# Editing a nanobody against a HicB-like antitoxin domain

The target is a Bacillota protein containing the HicB-like antitoxin domain of a toxin-antitoxin system.

Target sequence: MKDRYIFAAIFDYADDGISVRFPDLPGAFSCGETDEEAFRMAKECLAVHLYGMEQDGEVIPEPTRTLDLRLHANESAVLVDVWMPPFRDYMAQKAVKKTLTITKWLNDAAEEANVNFSRILQDGLKSYLGVSDRKSYEKGPVE

Starting nanobody, numbered sequentially along the chain: QVQLQESGGGLVQPGGSLRLSCAASGTNRPLNLLGWYRQAPGKERELVASISFFGTTRYAESVEGRFTISRDNVKNTLYLQMNSLKPEDTAMYYCRDLDYGSWGQGTQVTVSS

The two are predicted to dock like this:
């Protein structure tokens, strides 16, 4: 079982956005409105799909070279890589204790608000690492 | 094969709220792209909201600001919080796995005028 994989994705550009597929991994689909979003979503899709194959004991195929792909006029090949260990740990619910120091006033305010420190910390780390992108009103920002 | 089961539908007054749930079973694999669709009588199914594995969301313009999609990746469960409901939201609501194309059986939401 490898820890790092790289596969070619095909980005299919249309008027209403970008569709993503992995020719070596049937059923691995994603999308995005921009190259940046489509790439990020492709990495997420790749991690999820490969994890599913590992769980089922499926043989993960050798990646097809981008040179050997057959592309249509509105398609591009994009190499996408993933580092699997953090994803596997997340799925296994593997928790690690961290001992941290925060300022007294912040601690007291958070406790009064009945904050879940672990959830807040994890949400912040996911945001910093780019593994959570909530563009909707749930987070409050426009785009 | 993935099986999707919706729940939480019902009858509600305009301005009210409902929370829909969709439980996935029949697989140990994580699901990547999940969505809620709805279909009013005589209309085509339309996307209401979608969410990726790590939480990238999209909403139909007609529900943005009122509906919130979320998921629990450990339980393989998808949610739709529907607030400020309108009669126009009356429909059968379906959960979908957008990667494999599986559909749930649907749950009826009725907003009485």
């Amino acid at each position: 079982m490898k820890d790092r994989y790289i596969f070619a994705a095909i980005f299919d550009y249309a008027d209403d956005g970008i569709s993503v597929r992995f020719p070596d991994l049937p059923g691995a689909f994603s999308c995005g409105e921009t190259d940046e979003e489509a790439f990020r979503m492709a990495k997420e899709c790749l991690a999820v799909h490969l994890y599913g194959m590992e769980q089922d004991g499926e043989v993960i195929p050798e990646p097809t070279r981008t040179l050997d792909l057959r592309l249509h006029a509105n398609e591009s090949a994009v190499l996408v890589d993933v580092w699997m260990p953090p994803f596997r740990d997340y799925m296994a619910q593997k928790a690690v204790k961290k001992t941290l120091t925060i300022t007294k006033w912040l601690n007291d305010a958070a406790e009064e608000a009945n904050v879940n420190f672990s959830r807040i910390l994890q949400d912040g780390l996911k945001s910093y690492l780019g593994v959570s992108d909530r563009k909707s009103y749930e987070k409050g920002p426009v785009e | 094969q993935v099986q999707l089961q919706e729940s939480g539908g019902g009858l509600v007054q305009p301005g009210g709220s409902l929370r829909l749930s969709c439980a996935a079973s029949g697989t140990n694999r994580p699901l990547n792209l999940l969505g809620w669709y709805r279909q009013a009588p005589g209309k085509e199914r339309e996307l209401v909201a979608s969410i990726s594995f790590f939480g990238t969301t999209r909403y139909a313009e007609s529900v943005e600001g009122r509906f919130t999609i979320s998921r629990d990746n450990v339980k393989n469960t998808l949610y739709l919080q529907m607030n400020s409901l309108k009669p126009e939201d009356t429909a059968m609501y379906y959960c979908r796995d957008l990667d494999y194309g599986s559909w749930g059986q649907g749950t009826q939401v009725t907003v009485s005028s």

All structures here are computed, and every verdict on binding is a prediction drawn from a modeled interface, not a measurement.

## Phe53Tyr

Versus the parent, which is the best design so far, Phe53Tyr is predicted to bind worse. In the binder's CDR2, Phe53 rests against target Glu44, Val48, Phe87, Tyr90 and Met91, and its backbone hydrogen-bonds to Glu44. Tyrosine keeps only Val48 and Met91. The pose shifts, and binder Arg29 loses its hydrogen bond to the target's Gly52 backbone. The added hydroxyl probably fits poorly in this largely nonpolar site.

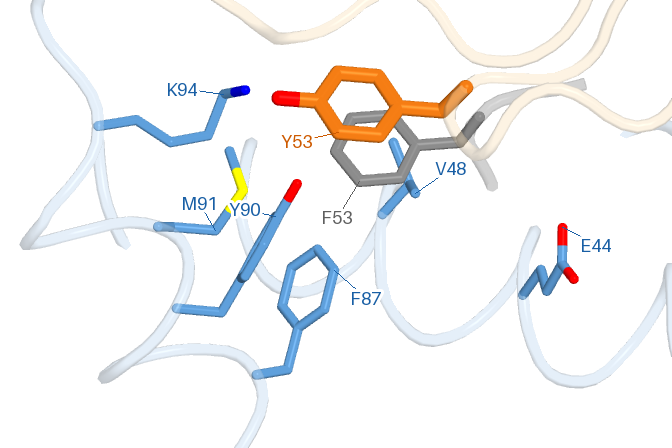
Phe53Tyr near target Glu44, Val48, Phe87, Tyr90 and Met91, with the old side chain gray, the new one orange and target residues blue. Only one of the repeated predictions is pictured each time, with dashes for its possible hydrogen bonds; the text counts only contacts that most of the models share.

## Arg58Tyr

For Arg58Tyr, the predicted call is worse. Arg58, also in CDR2, forms salt bridges with target Glu33 and Glu37, whereas tyrosine only grazes Glu33. A neutral ring seems a poor substitute for a flexible, positively charged side chain beside these carboxylates.

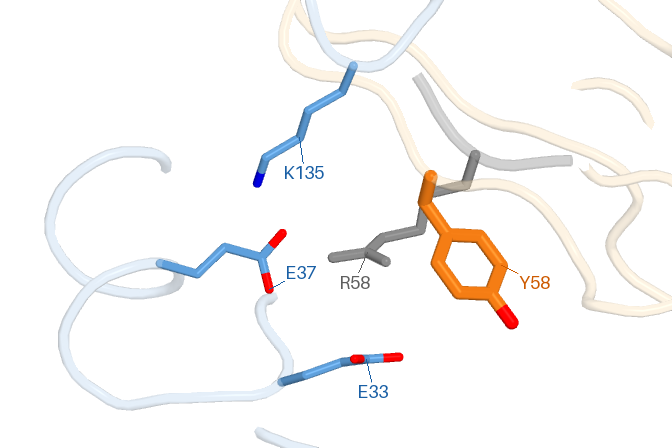
Arg58Tyr with target Glu33, Glu37 and Lys135.

## Arg58Gly

Predicted affinity after Arg58Gly stands below the parent's. Glycine gives up the same salt bridges and makes no lasting contact with the target. Since both a large and a minimal neutral residue fall short, the likely common cause is the missing charge pairing. Arg58 stays.

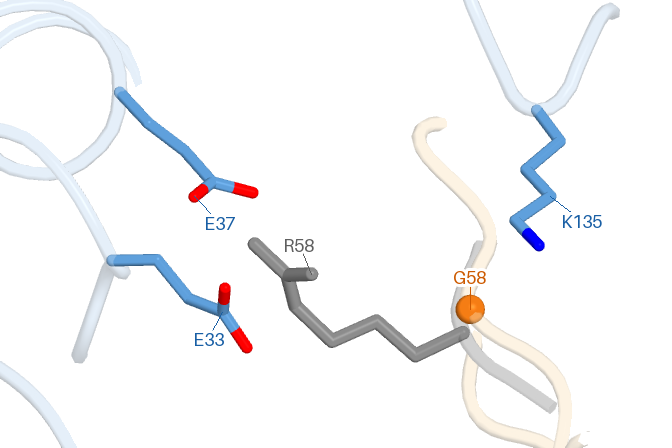
Arg58Gly with target Glu33, Glu37 and Lys135.

## Phe53Met

Compared with the parent, Phe53Met is predicted to bind far worse. The candidate has no reliable pose, so its contacts cannot be read. Methionine is nonpolar but flexible, and it may be unable to replace the flat face that phenylalanine presents to target Val48, Phe87, Tyr90 and Met91.

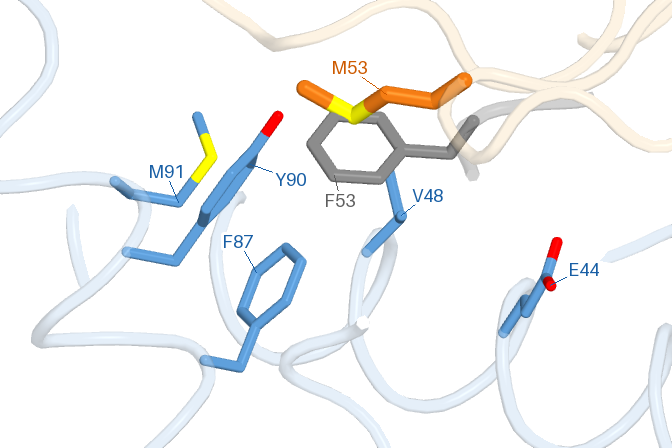
Phe53Met with target Glu44, Val48, Phe87, Tyr90 and Met91.

## Phe53Leu

The computed call on Phe53Leu is far worse. Again, the binder cannot be placed on the target with confidence. Together with methionine and tyrosine, leucine suggests that neither hydrophobicity nor aromaticity is enough here. The site appears to need the shape of an unsubstituted ring.

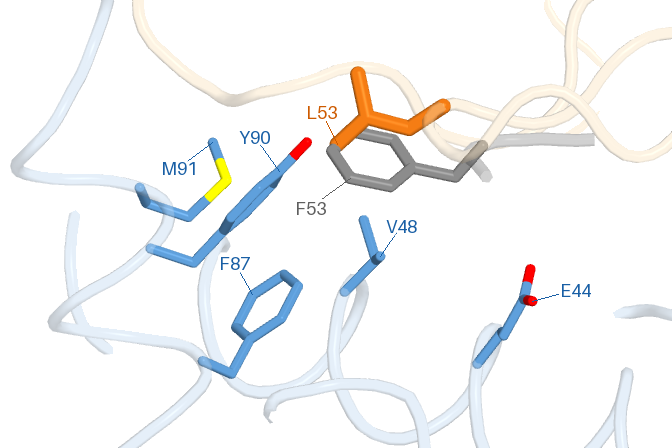
Phe53Leu with target Glu44, Val48, Phe87, Tyr90 and Met91.

## Thr56Asn

After Thr56Asn, modeled affinity sits below the parent's. Thr56 in CDR2 lies against target Met41 and hydrogen-bonds to target Arg40. Asparagine keeps the Met41 contact but bonds to Glu44 instead. The exchange looks even, so the contacts do not clearly explain the decline. The starting design remains the parent.

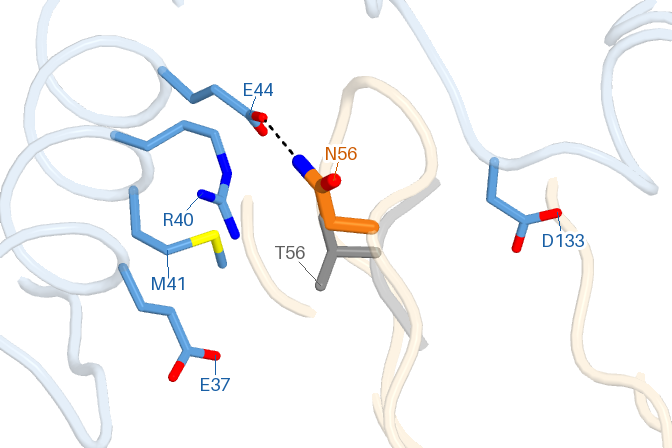
Thr56Asn with target Glu37, Arg40, Met41, Glu44 and Asp133.

## Ser52His

Versus the parent, Ser52His is predicted to bind better. Ser52 in CDR2 touches target Met41 and hydrogen-bonds to Glu44. Histidine gives up that bond and, in a shifted pose, reaches a target strand. It hydrogen-bonds to Ser30 and the Cys31 backbone while packing against Cys31 and Met41. The gain plausibly comes from a larger, polar ring that can span the gap between helix and strand. This candidate becomes the parent.

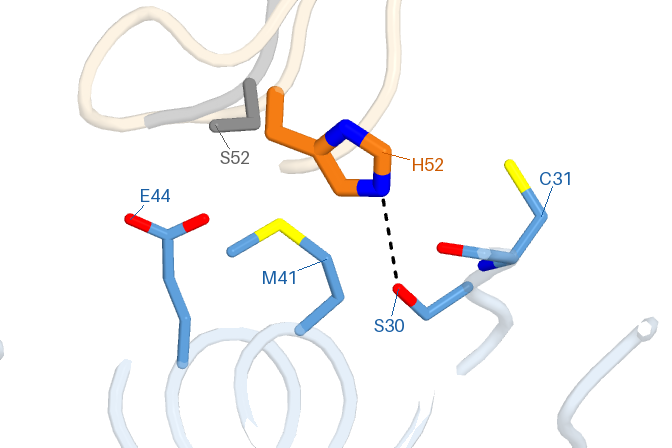
Ser52His with target Ser30, Cys31, Met41 and Glu44.

## Asp99Ser

For Asp99Ser, the predicted call is better. In CDR3, both aspartate and serine merely brush target Gly27 and Phe29. The differences appear elsewhere: binder Leu33 now packs against target Ser30, and binder Phe53 regains its backbone hydrogen bond to Glu44.

Removing a negative charge beside an uncharged patch may let the binder settle more comfortably, although the local contacts do not establish this. The edit is carried forward with His52.

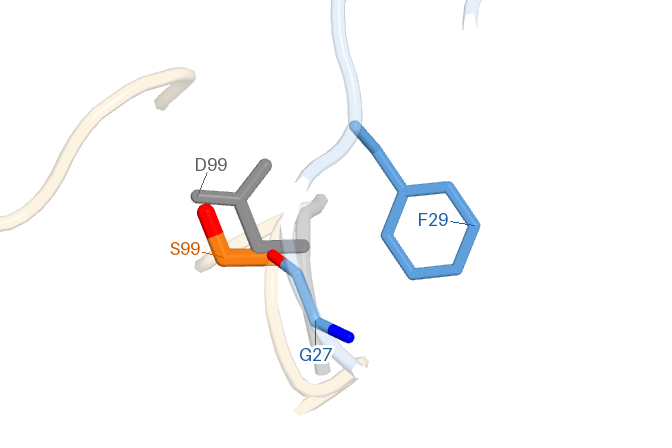
Asp99Ser with target Gly27 and Phe29.

## Pro30His

Predicted affinity after Pro30His stands far below the parent's. Pro30 in the binder's CDR1 nestles against target Val48, Tyr51 and Met91. Histidine retains only Met91, and a new contact between binder Leu33 and target Phe29 does not compensate. Proline's compact ring probably suits this nonpolar patch, and its restricted backbone may help hold the loop in shape.

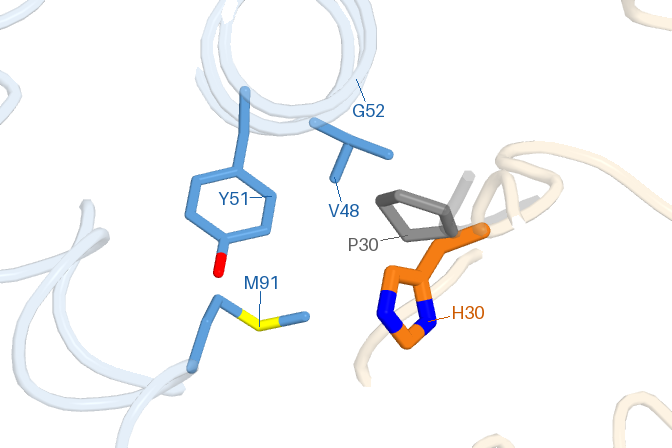
Pro30His with target Val48, Tyr51, Gly52 and Met91.

## Phe53Tyr on the Ser52His + Asp99Ser parent

Against this parent, Phe53Tyr is expected to bind worse. Tyrosine again keeps target Val48 and Met91 while losing Phe87 and Glu44, including the backbone hydrogen bond. Other binder residues suffer too: Leu33 leaves target Ser30, His52 loses its bond to the Cys31 backbone, and Arg58 loses its salt bridge to Glu33. Seeing the same outcome in both backgrounds strengthens the inference that the site has no good place for the hydroxyl.

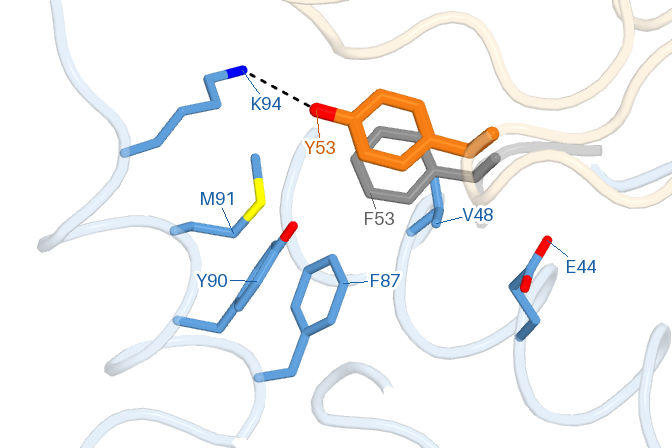
Phe53Tyr with target Glu44, Val48, Phe87, Tyr90 and Met91.

## Gly55Phe

The computed call on Gly55Phe is better. Gly55 in CDR2 has no stable contact with the target, and phenylalanine only skims target Tyr90, Val131 and Ser132. Around it, binder Phe53 picks up packing against Tyr90, and binder Asn73, in the framework, gains a hydrogen bond to the same tyrosine. In exchange, binder Leu33 leaves target Ser30 and His52 loses its bond to the Cys31 backbone.

The benefit may therefore be indirect, with the new ring favoring a fit that engages Tyr90 more fully. This candidate becomes the parent.

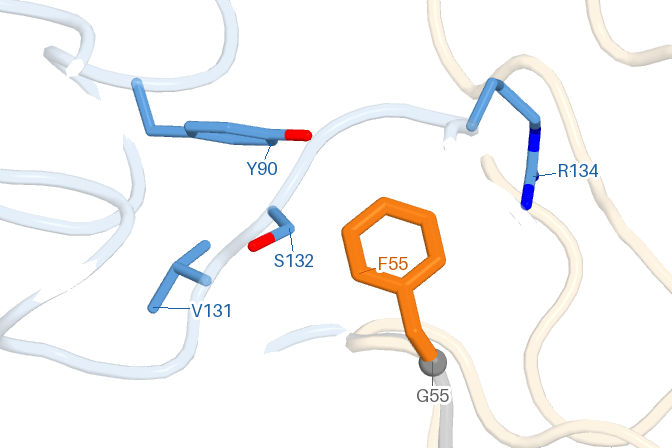
Gly55Phe with target Tyr90, Val131, Ser132 and Arg134, showing the old binder superimposed on the new pose.

## Ser99Val

After Ser99Val, modeled affinity falls below the parent's. Valine packs against target Gly27 and Phe29, which serine hardly reaches, but binder Pro30 loses its contact with target Met91. The branched side chain may tighten this spot at the expense of the CDR1 fit. More contact at the edited position does not guarantee a better interface, and Ser99 stays.

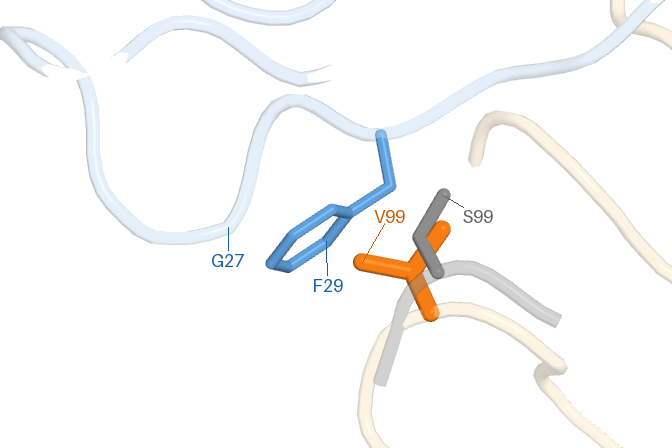
Ser99Val with target Gly27 and Phe29.

## Pro30Ile

Versus the parent, Pro30Ile is predicted to bind far worse. Isoleucine holds on to target Val48 but loses Tyr51 and Met91. Neighboring binder Arg29 stops packing against target Met53 and Asp56, and binder His52 leaves Cys31. New contacts from binder Leu33 to target Ser30 and from binder Leu98 to target Phe29 do not make up the loss.

Polar histidine and nonpolar isoleucine both fare badly, which points to proline's shape and backbone constraint more than to hydrophobicity alone.

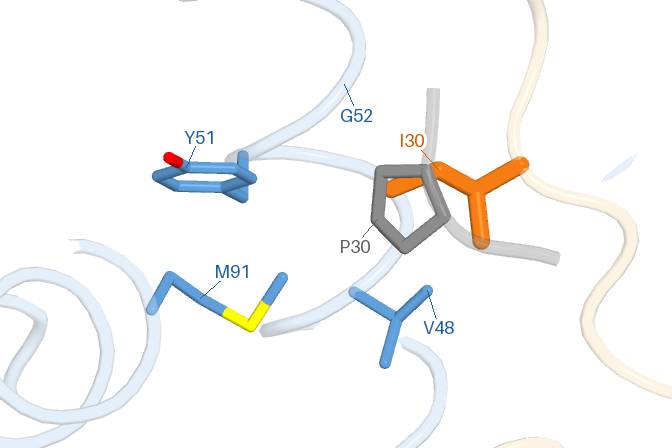
Pro30Ile with target Val48, Tyr51, Gly52 and Met91.

## Phe54Leu

For Phe54Leu, the predicted call is worse. Phe54 in CDR2 lies against target Glu44, Phe87 and Tyr90, and its backbone hydrogen-bonds to Glu44. Leucine preserves all of this except the Phe87 contact. Binder Asn32 also loses target Val48, and binder Asn73 loses its bond to Tyr90. The smaller side chain seems to fill the site only partly, loosening the surrounding fit.

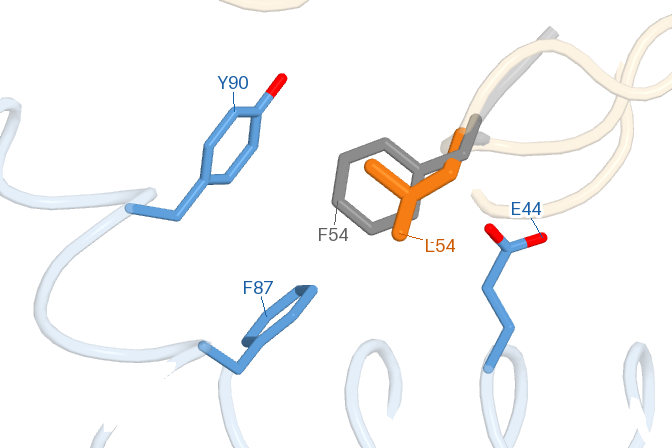
Phe54Leu with target Glu44, Phe87 and Tyr90.

## Phe54Val

Predicted affinity after Phe54Val stands far below the parent's. No dependable pose emerges, so there are no new contacts to compare. The decline from phenylalanine through leucine to valine suggests that this position needs enough bulk and reach to meet target Phe87 and Tyr90. Phe54 stays.

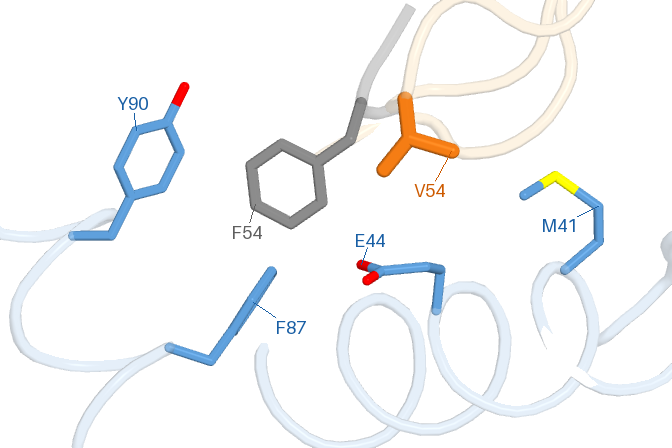
Phe54Val with target Met41, Glu44, Phe87 and Tyr90.

## The resulting design

The best design carries Ser52His + Gly55Phe + Asp99Ser. It is predicted to bind far better than the starting nanobody, and its interface is modeled with confidence.

Final sequence: QVQLQESGGGLVQPGGSLRLSCAASGTNRPLNLLGWYRQAPGKERELVASIHFFFTTRYAESVEGRFTISRDNVKNTLYLQMNSLKPEDTAMYYCRDLSYGSWGQGTQVTVSS

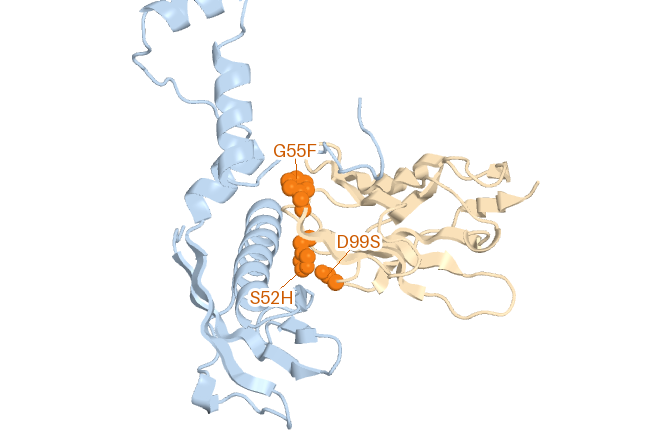
The final complex, with the target pale blue, the binder pale orange and the side chains that differ from the start shown as orange spheres.

## What this target wants from a binder

The predictions favor a core built on binder Pro30, Phe53 and Phe54. Proline fits against target Val48, Tyr51 and Met91. Both phenylalanines contact target Phe87 and Tyr90 and hydrogen-bond to Glu44 through their backbones. Every replacement tried at these positions lowers predicted affinity, so avoid exchanging the proline, trading either ring for an aliphatic side chain, or adding a hydroxyl at 53.

Around that core, the predictions favor histidine at binder position 52, against target Cys31 and Met41, and threonine over asparagine at 56. They also favor phenylalanine over glycine at 55 and a small, neutral serine at 99, where aspartate and valine each do less well. These last two positions hardly touch the target and seem to act through the fit of other residues.

Arginine is preferred to tyrosine or glycine at binder position 58 in the starting design, although its salt bridges are not among the final contacts. Binder Arg29 does pair with target Asp56 and Glu58 in the final model. Binder Asn32 hydrogen-bonds to the target's Phe29 backbone, Asn73 bonds to Tyr90, and Tyr100 rests on Gly27. These four binder residues are never edited, so the case for keeping them rests on their modeled contacts alone.